The target is the addiction module toxin RelE from a DPANN-group archaeon, possibly a single domain of it. The binding site spans strands, helices and nearby loops, and the binder is a 126-residue nanobody. All structures here are models, and every effect on binding comes from calculation rather than experiment.

Target sequence: MAYALELTQTARAKIAALQKKNNVAFVAVGKKVNQVLENPYRFKPLKAPLQGLWRVHIDSSFILLYSIDESRKTVVVQNYAHHDEAYR

Starting nanobody: QVQLQESGGGLVQAGGSLTLSCAVSGLTISDYTMGWFRQAPGKEREFVAAISHFFGIRYYTDSVKGRFTISRDNAKNTVFLQMNSLKPEDTAVYYCAALKPGPRTRVFTADDYDYWGQGTQVTVSS

Numbering runs sequentially along each chain, without an antibody numbering scheme. Target residues are labelled as such, and all others belong to the nanobody. At the start, F54, F55 and I57 of the CDR2 loop lay against the target's helices, Y59 met a strand, and CDR3 reached target A4, E6, T8 and R72.

The first candidate carried R104A/T105S in CDR3. R104 only grazed target R72, while T105 hydrogen-bonded to target E6 and, through its backbone, to target R72. Predicted affinity rose, and both substitutions were kept. A104 remained peripheral, and S105 preserved the backbone bond but now simply rested against target E6. Elsewhere, I57 gained packing on target L5 and P103 on target L7. Smaller side chains may have let the loops settle closer.

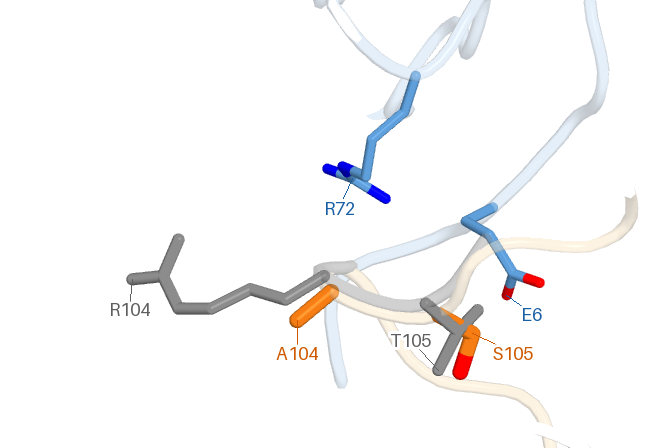
R104A/T105S near target E6 and R72, with old side chains in gray, new ones in orange and target residues in blue. These views use one predicted model apiece and draw its polar contacts as dashes; the description keeps to bonds found in a majority of the models.

Next came I57L/S105E. I57 packed against target L5 and L37, and S105 contacted target E6 and R72. Predicted affinity fell sharply, and no reliable binding pose emerged. A glutamate beside target E6 could be repelled, and leucine branches differently from isoleucine, but neither explanation could be checked without a pose.

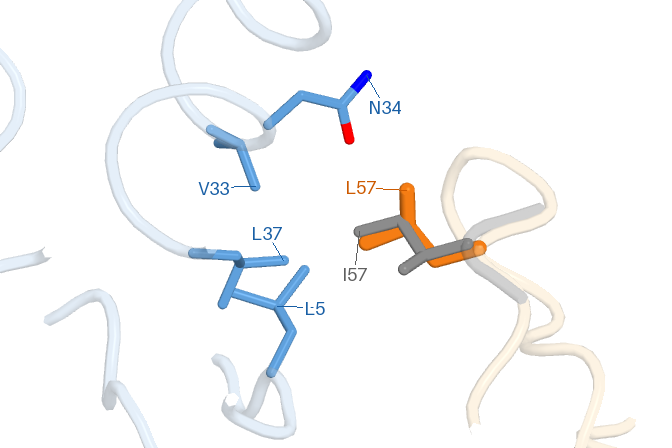
I57L beside target L5, V33, N34 and L37.

Y59M/P101H replaced a tyrosine that lay on target A4 and hydrogen-bonded to the backbone of target L5, along with a proline that brushed target E6 and R12. This candidate came out far behind in the prediction, with its placement uncertain. Methionine lacks tyrosine's ring and hydroxyl, and losing proline may have loosened CDR3.

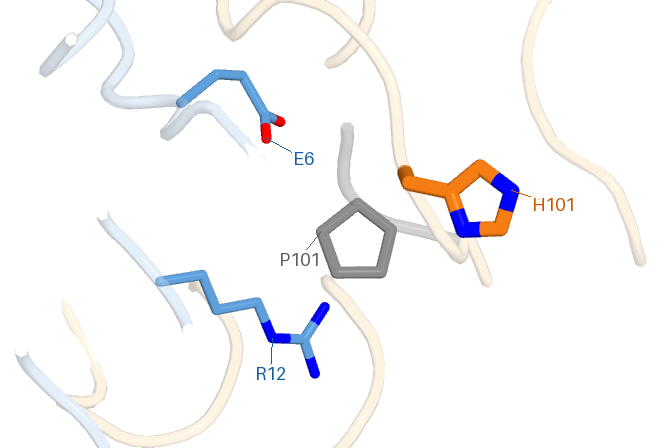
P101H near target E6 and R12, with the variant laid onto the earlier design's pose.

In I57M/V107L, the residues replaced were I57, on target L5 and L37, and V107, on target A4. The pair was predicted to destabilize the complex severely, and the model found no dependable arrangement. Both substitutions preserved hydrophobicity but removed a β-branched side chain, suggesting that shape mattered at one or both positions.

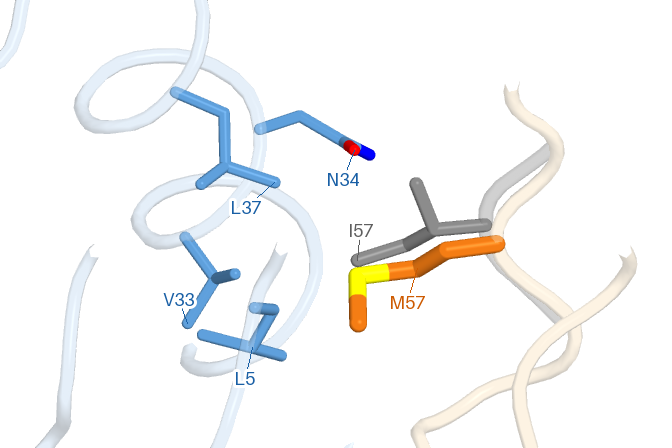
I57M among target L5, V33, N34 and L37, with the variant laid onto the earlier design's pose.

S52Y/F55W enlarged two CDR2 side chains. S52 had no consistent contact, whereas F55 sat in a hydrophobic patch formed by target L5, I15, F26, V29, G30 and V33. Predicted affinity was higher, making this the best design so far. Y52 packed on target L5 and L7. W55 covered the same patch as before and added a hydrogen bond to the backbone of target F26, which an indole NH can donate and a phenyl ring cannot. H53 also met target R12, while I57 lost its packing on target L5 and S105 on target E6. The added aromatic surface and new bond probably outweighed those losses.

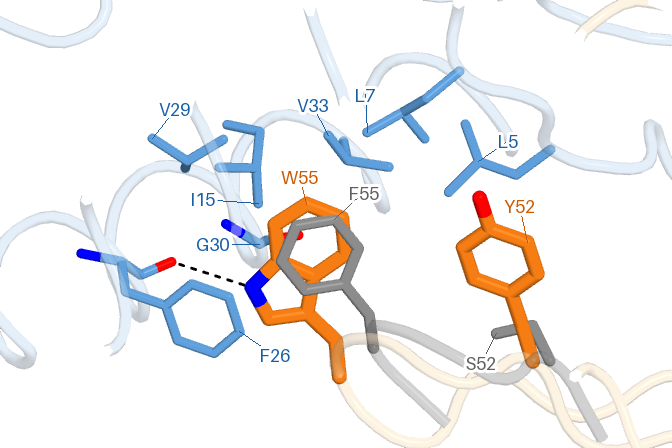
S52Y/F55W with target L5, L7, I15, F26, V29, G30 and V33.

P101R/S105R put arginines into CDR3, where P101 lightly touched target E6 and R12 and the backbone of S105 bonded to target R72. Predicted affinity dropped steeply, leaving no trustworthy pose. Although target E6 offered an opposite charge, the nearby target arginines may have disfavored long, positive side chains.

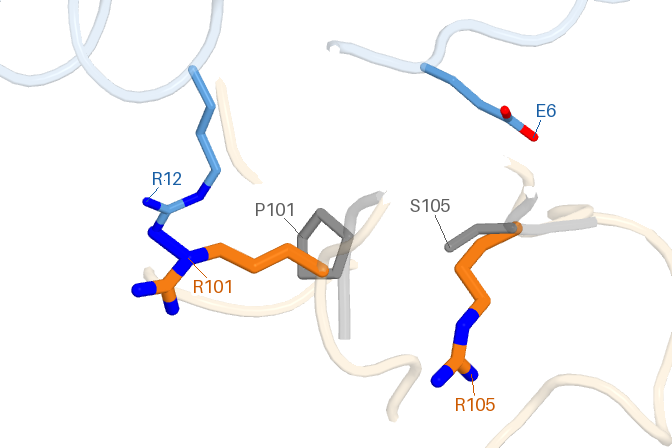
P101R/S105R near target E6 and R12.

The following candidate combined F54P/W55L/G102A/F108Y. F54 packed on target L7, R12, I15, A16 and F26, and W55 filled the adjoining patch. The backbone of G102 bonded to target E6, and F108 touched target M1 and A4. The combination fell far behind in the prediction and could not be placed with confidence. Removing both neighboring CDR2 rings was a plausible cause, though four simultaneous substitutions prevented a firm assignment.

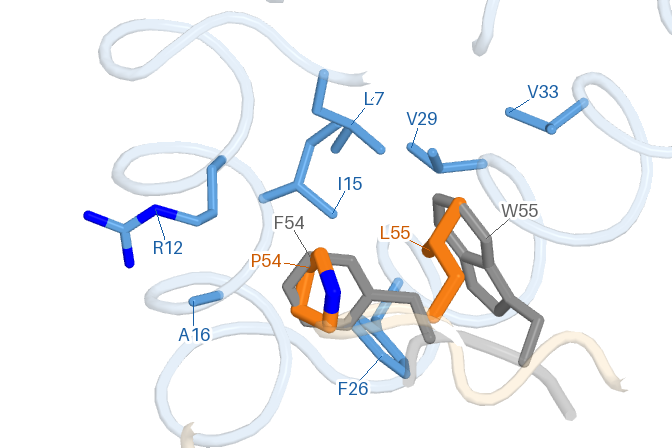
F54P/W55L with target L7, R12, I15, A16, F26, V29 and V33.

S105I/F108Y changed the serine whose backbone bonded to target R72 and the phenylalanine on target M1 and A4. Predicted affinity was essentially unchanged, and the pair was not adopted. Y108 stayed on target A4 and hydrogen-bonded to target R72, while I105 only skimmed target L5, E6 and R12. Y59 gained packing on target Y3 but lost its bond to target L5; W55 also left target L5, and H53 left target R12. Gains and losses apparently balanced, which suggested that F108Y alone did not explain the preceding result.

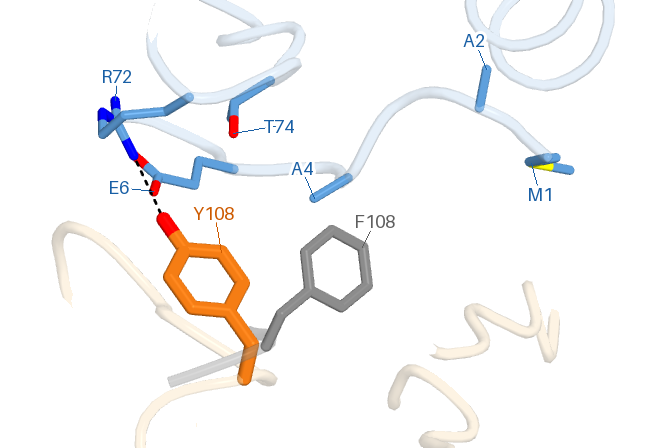
F108Y with target M1, A2, A4, E6, R72 and T74.

I29V/T33D/H53S/P103A involved all three binding loops. I29 and T33 in CDR1 had no steady contacts, H53 packed on target R12, and P103 lay on target T8 with a backbone bond to target R72. These substitutions were predicted to stabilize the complex, and all four were carried forward. The pose shifted: D33 formed a salt bridge with target R12, the backbone of A103 bonded to the same arginine, S53 barely reached it, and V29 stayed out of contact. Y52 took over from Y59 in bonding to the backbone of target L5, and Y59 packed on target Y3. Y52 lost its packing on target L7, as did W55 on target L5. Pairing an acid with target R12 probably helped, perhaps aided by a more flexible CDR3, but no substitution was tested alone.

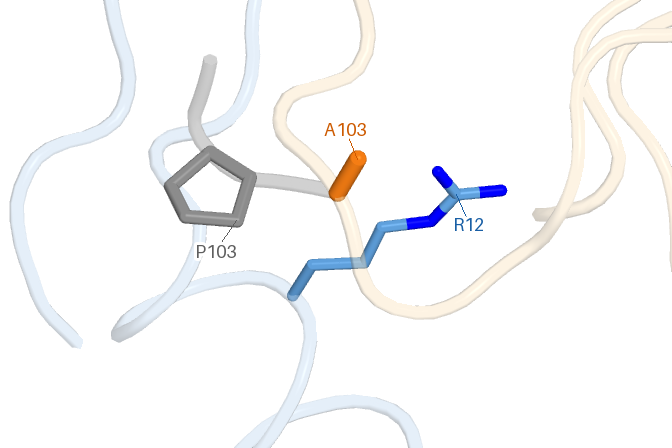
P103A beside target R12, with the old binder laid onto the new pose.

D33A/F54K altered that salt-bridging aspartate and the phenylalanine lying between target L7, R12, I15, A16 and F26. Predicted affinity was much lower, with no credible pose. The pair removed a negative charge and introduced a positive one near target R12, in a largely nonpolar pocket, so both electrostatics and packing may have suffered.

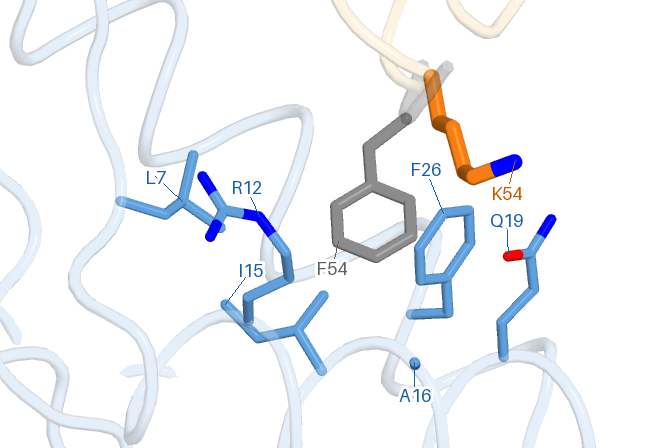
F54K among target L7, R12, I15, A16, Q19 and F26.

W55F/S105T restored two starting residues. W55 covered target I15, F26, V29, G30 and V33 and bonded to the backbone of target F26. In the shifted pose, S105 packed on target L7 and shared a backbone-to-backbone hydrogen bond with it. The reversion came out well behind the best design so far in the prediction. F55 lost the hydrogen bond and the contact with target V33, and T105 left target L7, only grazing target E6. New packing of P101 on target R12 did not compensate. Even conservative substitutions could thus be costly, probably because each removed a bond to the target's backbone.

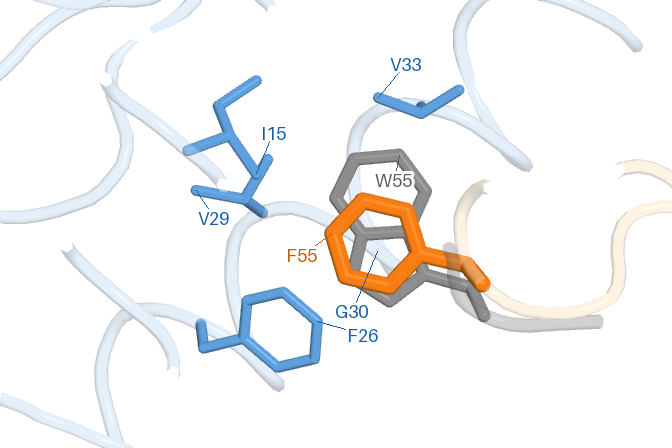
W55F against target I15, F26, V29, G30 and V33.

F54R/P101R replaced the ring packed beside target R12 and a proline that just touched that arginine. A large fall in predicted affinity followed, and the pose was unresolved. Charge repulsion from target R12 was possible at both positions, compounded by the loss of aromatic packing.

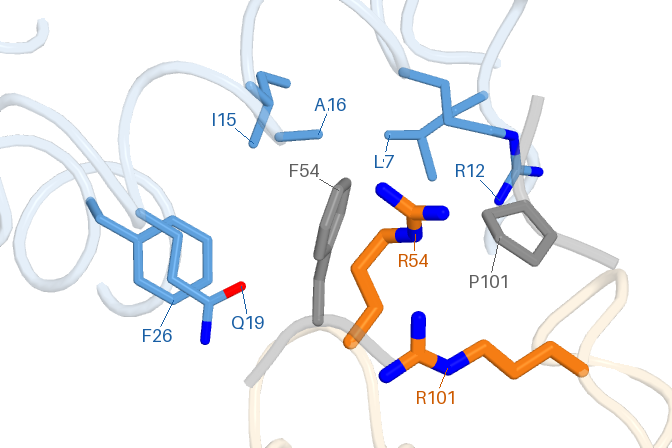
F54R/P101R with target L7, R12, I15, A16, Q19 and F26.

Another CDR3 candidate was K100R/T109Y. K100 bonded to target R12 through its backbone, and T109 made no lasting contact. It came out ahead in the prediction and became the best design so far. R100 kept the backbone bond, and Y109 hydrogen-bonded to target R72, presumably thanks to its longer reach. The backbone of P101 and also S105 gained bonds to target R12. The richer polar network could explain the improvement, although the contacts showed no direct role for the R100 side chain.

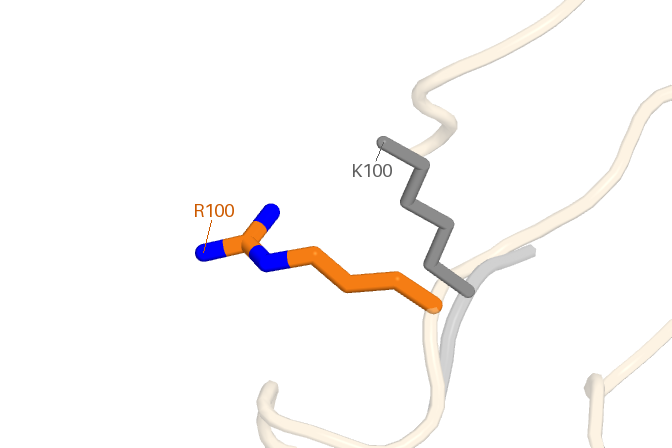
K100R, with no target residue close enough to be drawn.

F54V/F108I exchanged two rings for branched aliphatic groups, one in the pocket beside target R12 and the other on target A4. Predicted affinity fell a long way. V54 retained only target F26, and I108 made no steady contact. The D33 salt bridge and the backbone bonds from R100 and P101 to target R12 also vanished, hinting that the F54 ring helped hold this arginine in position.

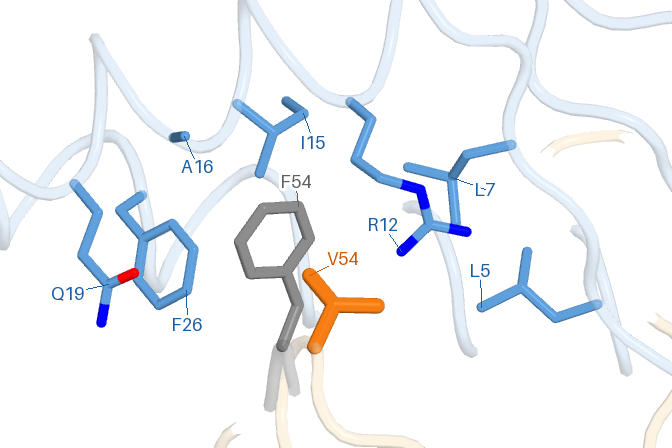
F54V with target L5, L7, R12, I15, A16, Q19 and F26.

D33Q/Y52W/P101Q/A103L changed three partners of target R12, together with the tyrosine that packed on target L5 and bonded to its backbone. The set was predicted to destabilize the complex greatly and gave no convincing pose. Glutamine cannot form a salt bridge, tryptophan lacks the hydroxyl, and larger CDR3 side chains might have crowded the site, but these effects could not be separated.

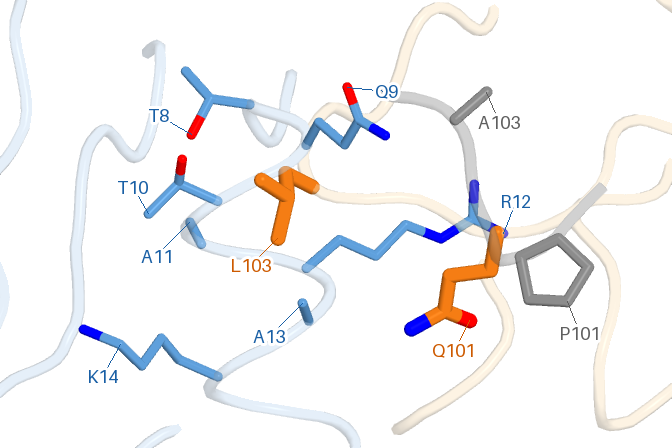
P101Q/A103L near target T8, Q9, T10, A11, R12, A13 and K14, with the variant laid onto the earlier design's pose.

In W55L/P101Y, the outgoing tryptophan filled the patch around target F26, and the proline's backbone bonded to target R12. Predicted affinity was far lower, and the binder's position was uncertain. Leucine offers less surface and no side-chain hydrogen bond, while tyrosine at 101 may have disturbed the loop's shape.

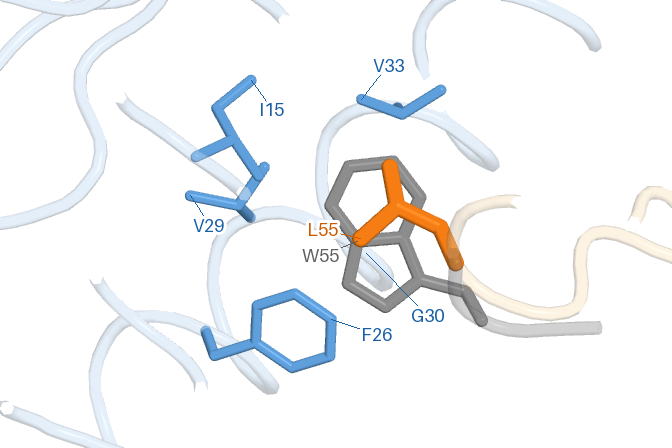
W55L against target I15, F26, V29, G30 and V33.

F54L/A104S changed the ring contacting target L7, R12, I15, A16 and F26 and an alanine resting on target T8. This candidate trailed by a wide margin in the prediction. L54 kept target L7, I15 and F26 but lost target R12 and A16, and S104 only brushed target E6. As in the candidate with valine at 54, D33, R100 and P101 lost their bonds to target R12, strengthening the inference that F54 supported this network.

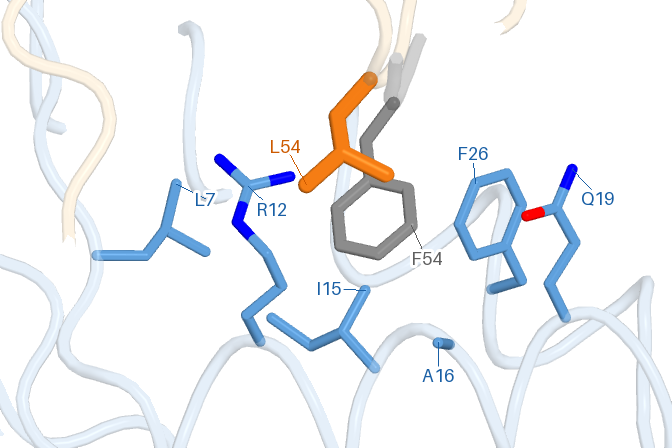
F54L among target L7, R12, I15, A16, Q19 and F26.

The best design overall was the one completed by K100R/T109Y. It carried I29V/T33D/S52Y/H53S/F55W/K100R/P103A/R104A/T105S/T109Y, with a confidently modelled interface and a predicted affinity far above that of the start.

Final nanobody: QVQLQESGGGLVQAGGSLTLSCAVSGLTVSDYDMGWFRQAPGKEREFVAAIYSFWGIRYYTDSVKGRFTISRDNAKNTVFLQMNSLKPEDTAVYYCAALRPGAASRVFYADDYDYWGQGTQVTVSS

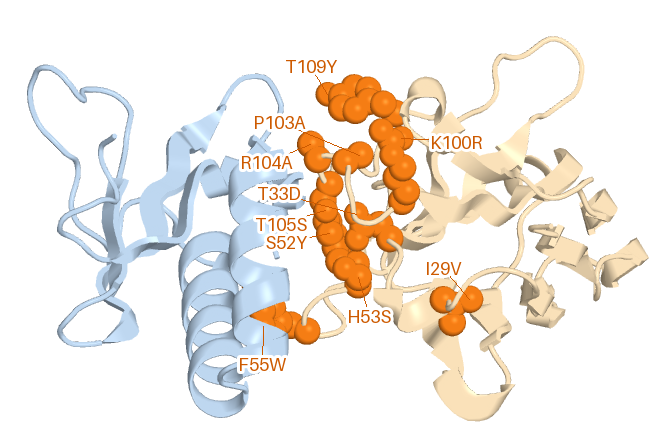
The whole final complex, with the target in pale blue, the binder in pale orange and side chains that differ from the start as orange spheres.

For this target, the predictions favored an aromatic CDR2 anchor beside a polar network. F54 lay between target L7, R12, I15, A16 and F26, while W55 covered the patch from target I15 to V33 and bonded to the backbone of target F26. Y52 engaged target L5, flanked by I57 on target L5 and L37 and Y59 on target Y3 and A4. Target R12 was best served by an acid at 33 and by the backbone of R100, P101 and A103, with a small serine at 105 bonding to both target R12 and L7. F108 on target A4 and Y109 reaching target R72 completed the interface.

The predictions disfavored smaller or charged residues at 54, anything smaller than tryptophan at 55, replacement of P101 or I57, and charged side chains at 105. Because every candidate combined substitutions, these preferences remained inferences, best supported where the same loss recurred, as it did at F54.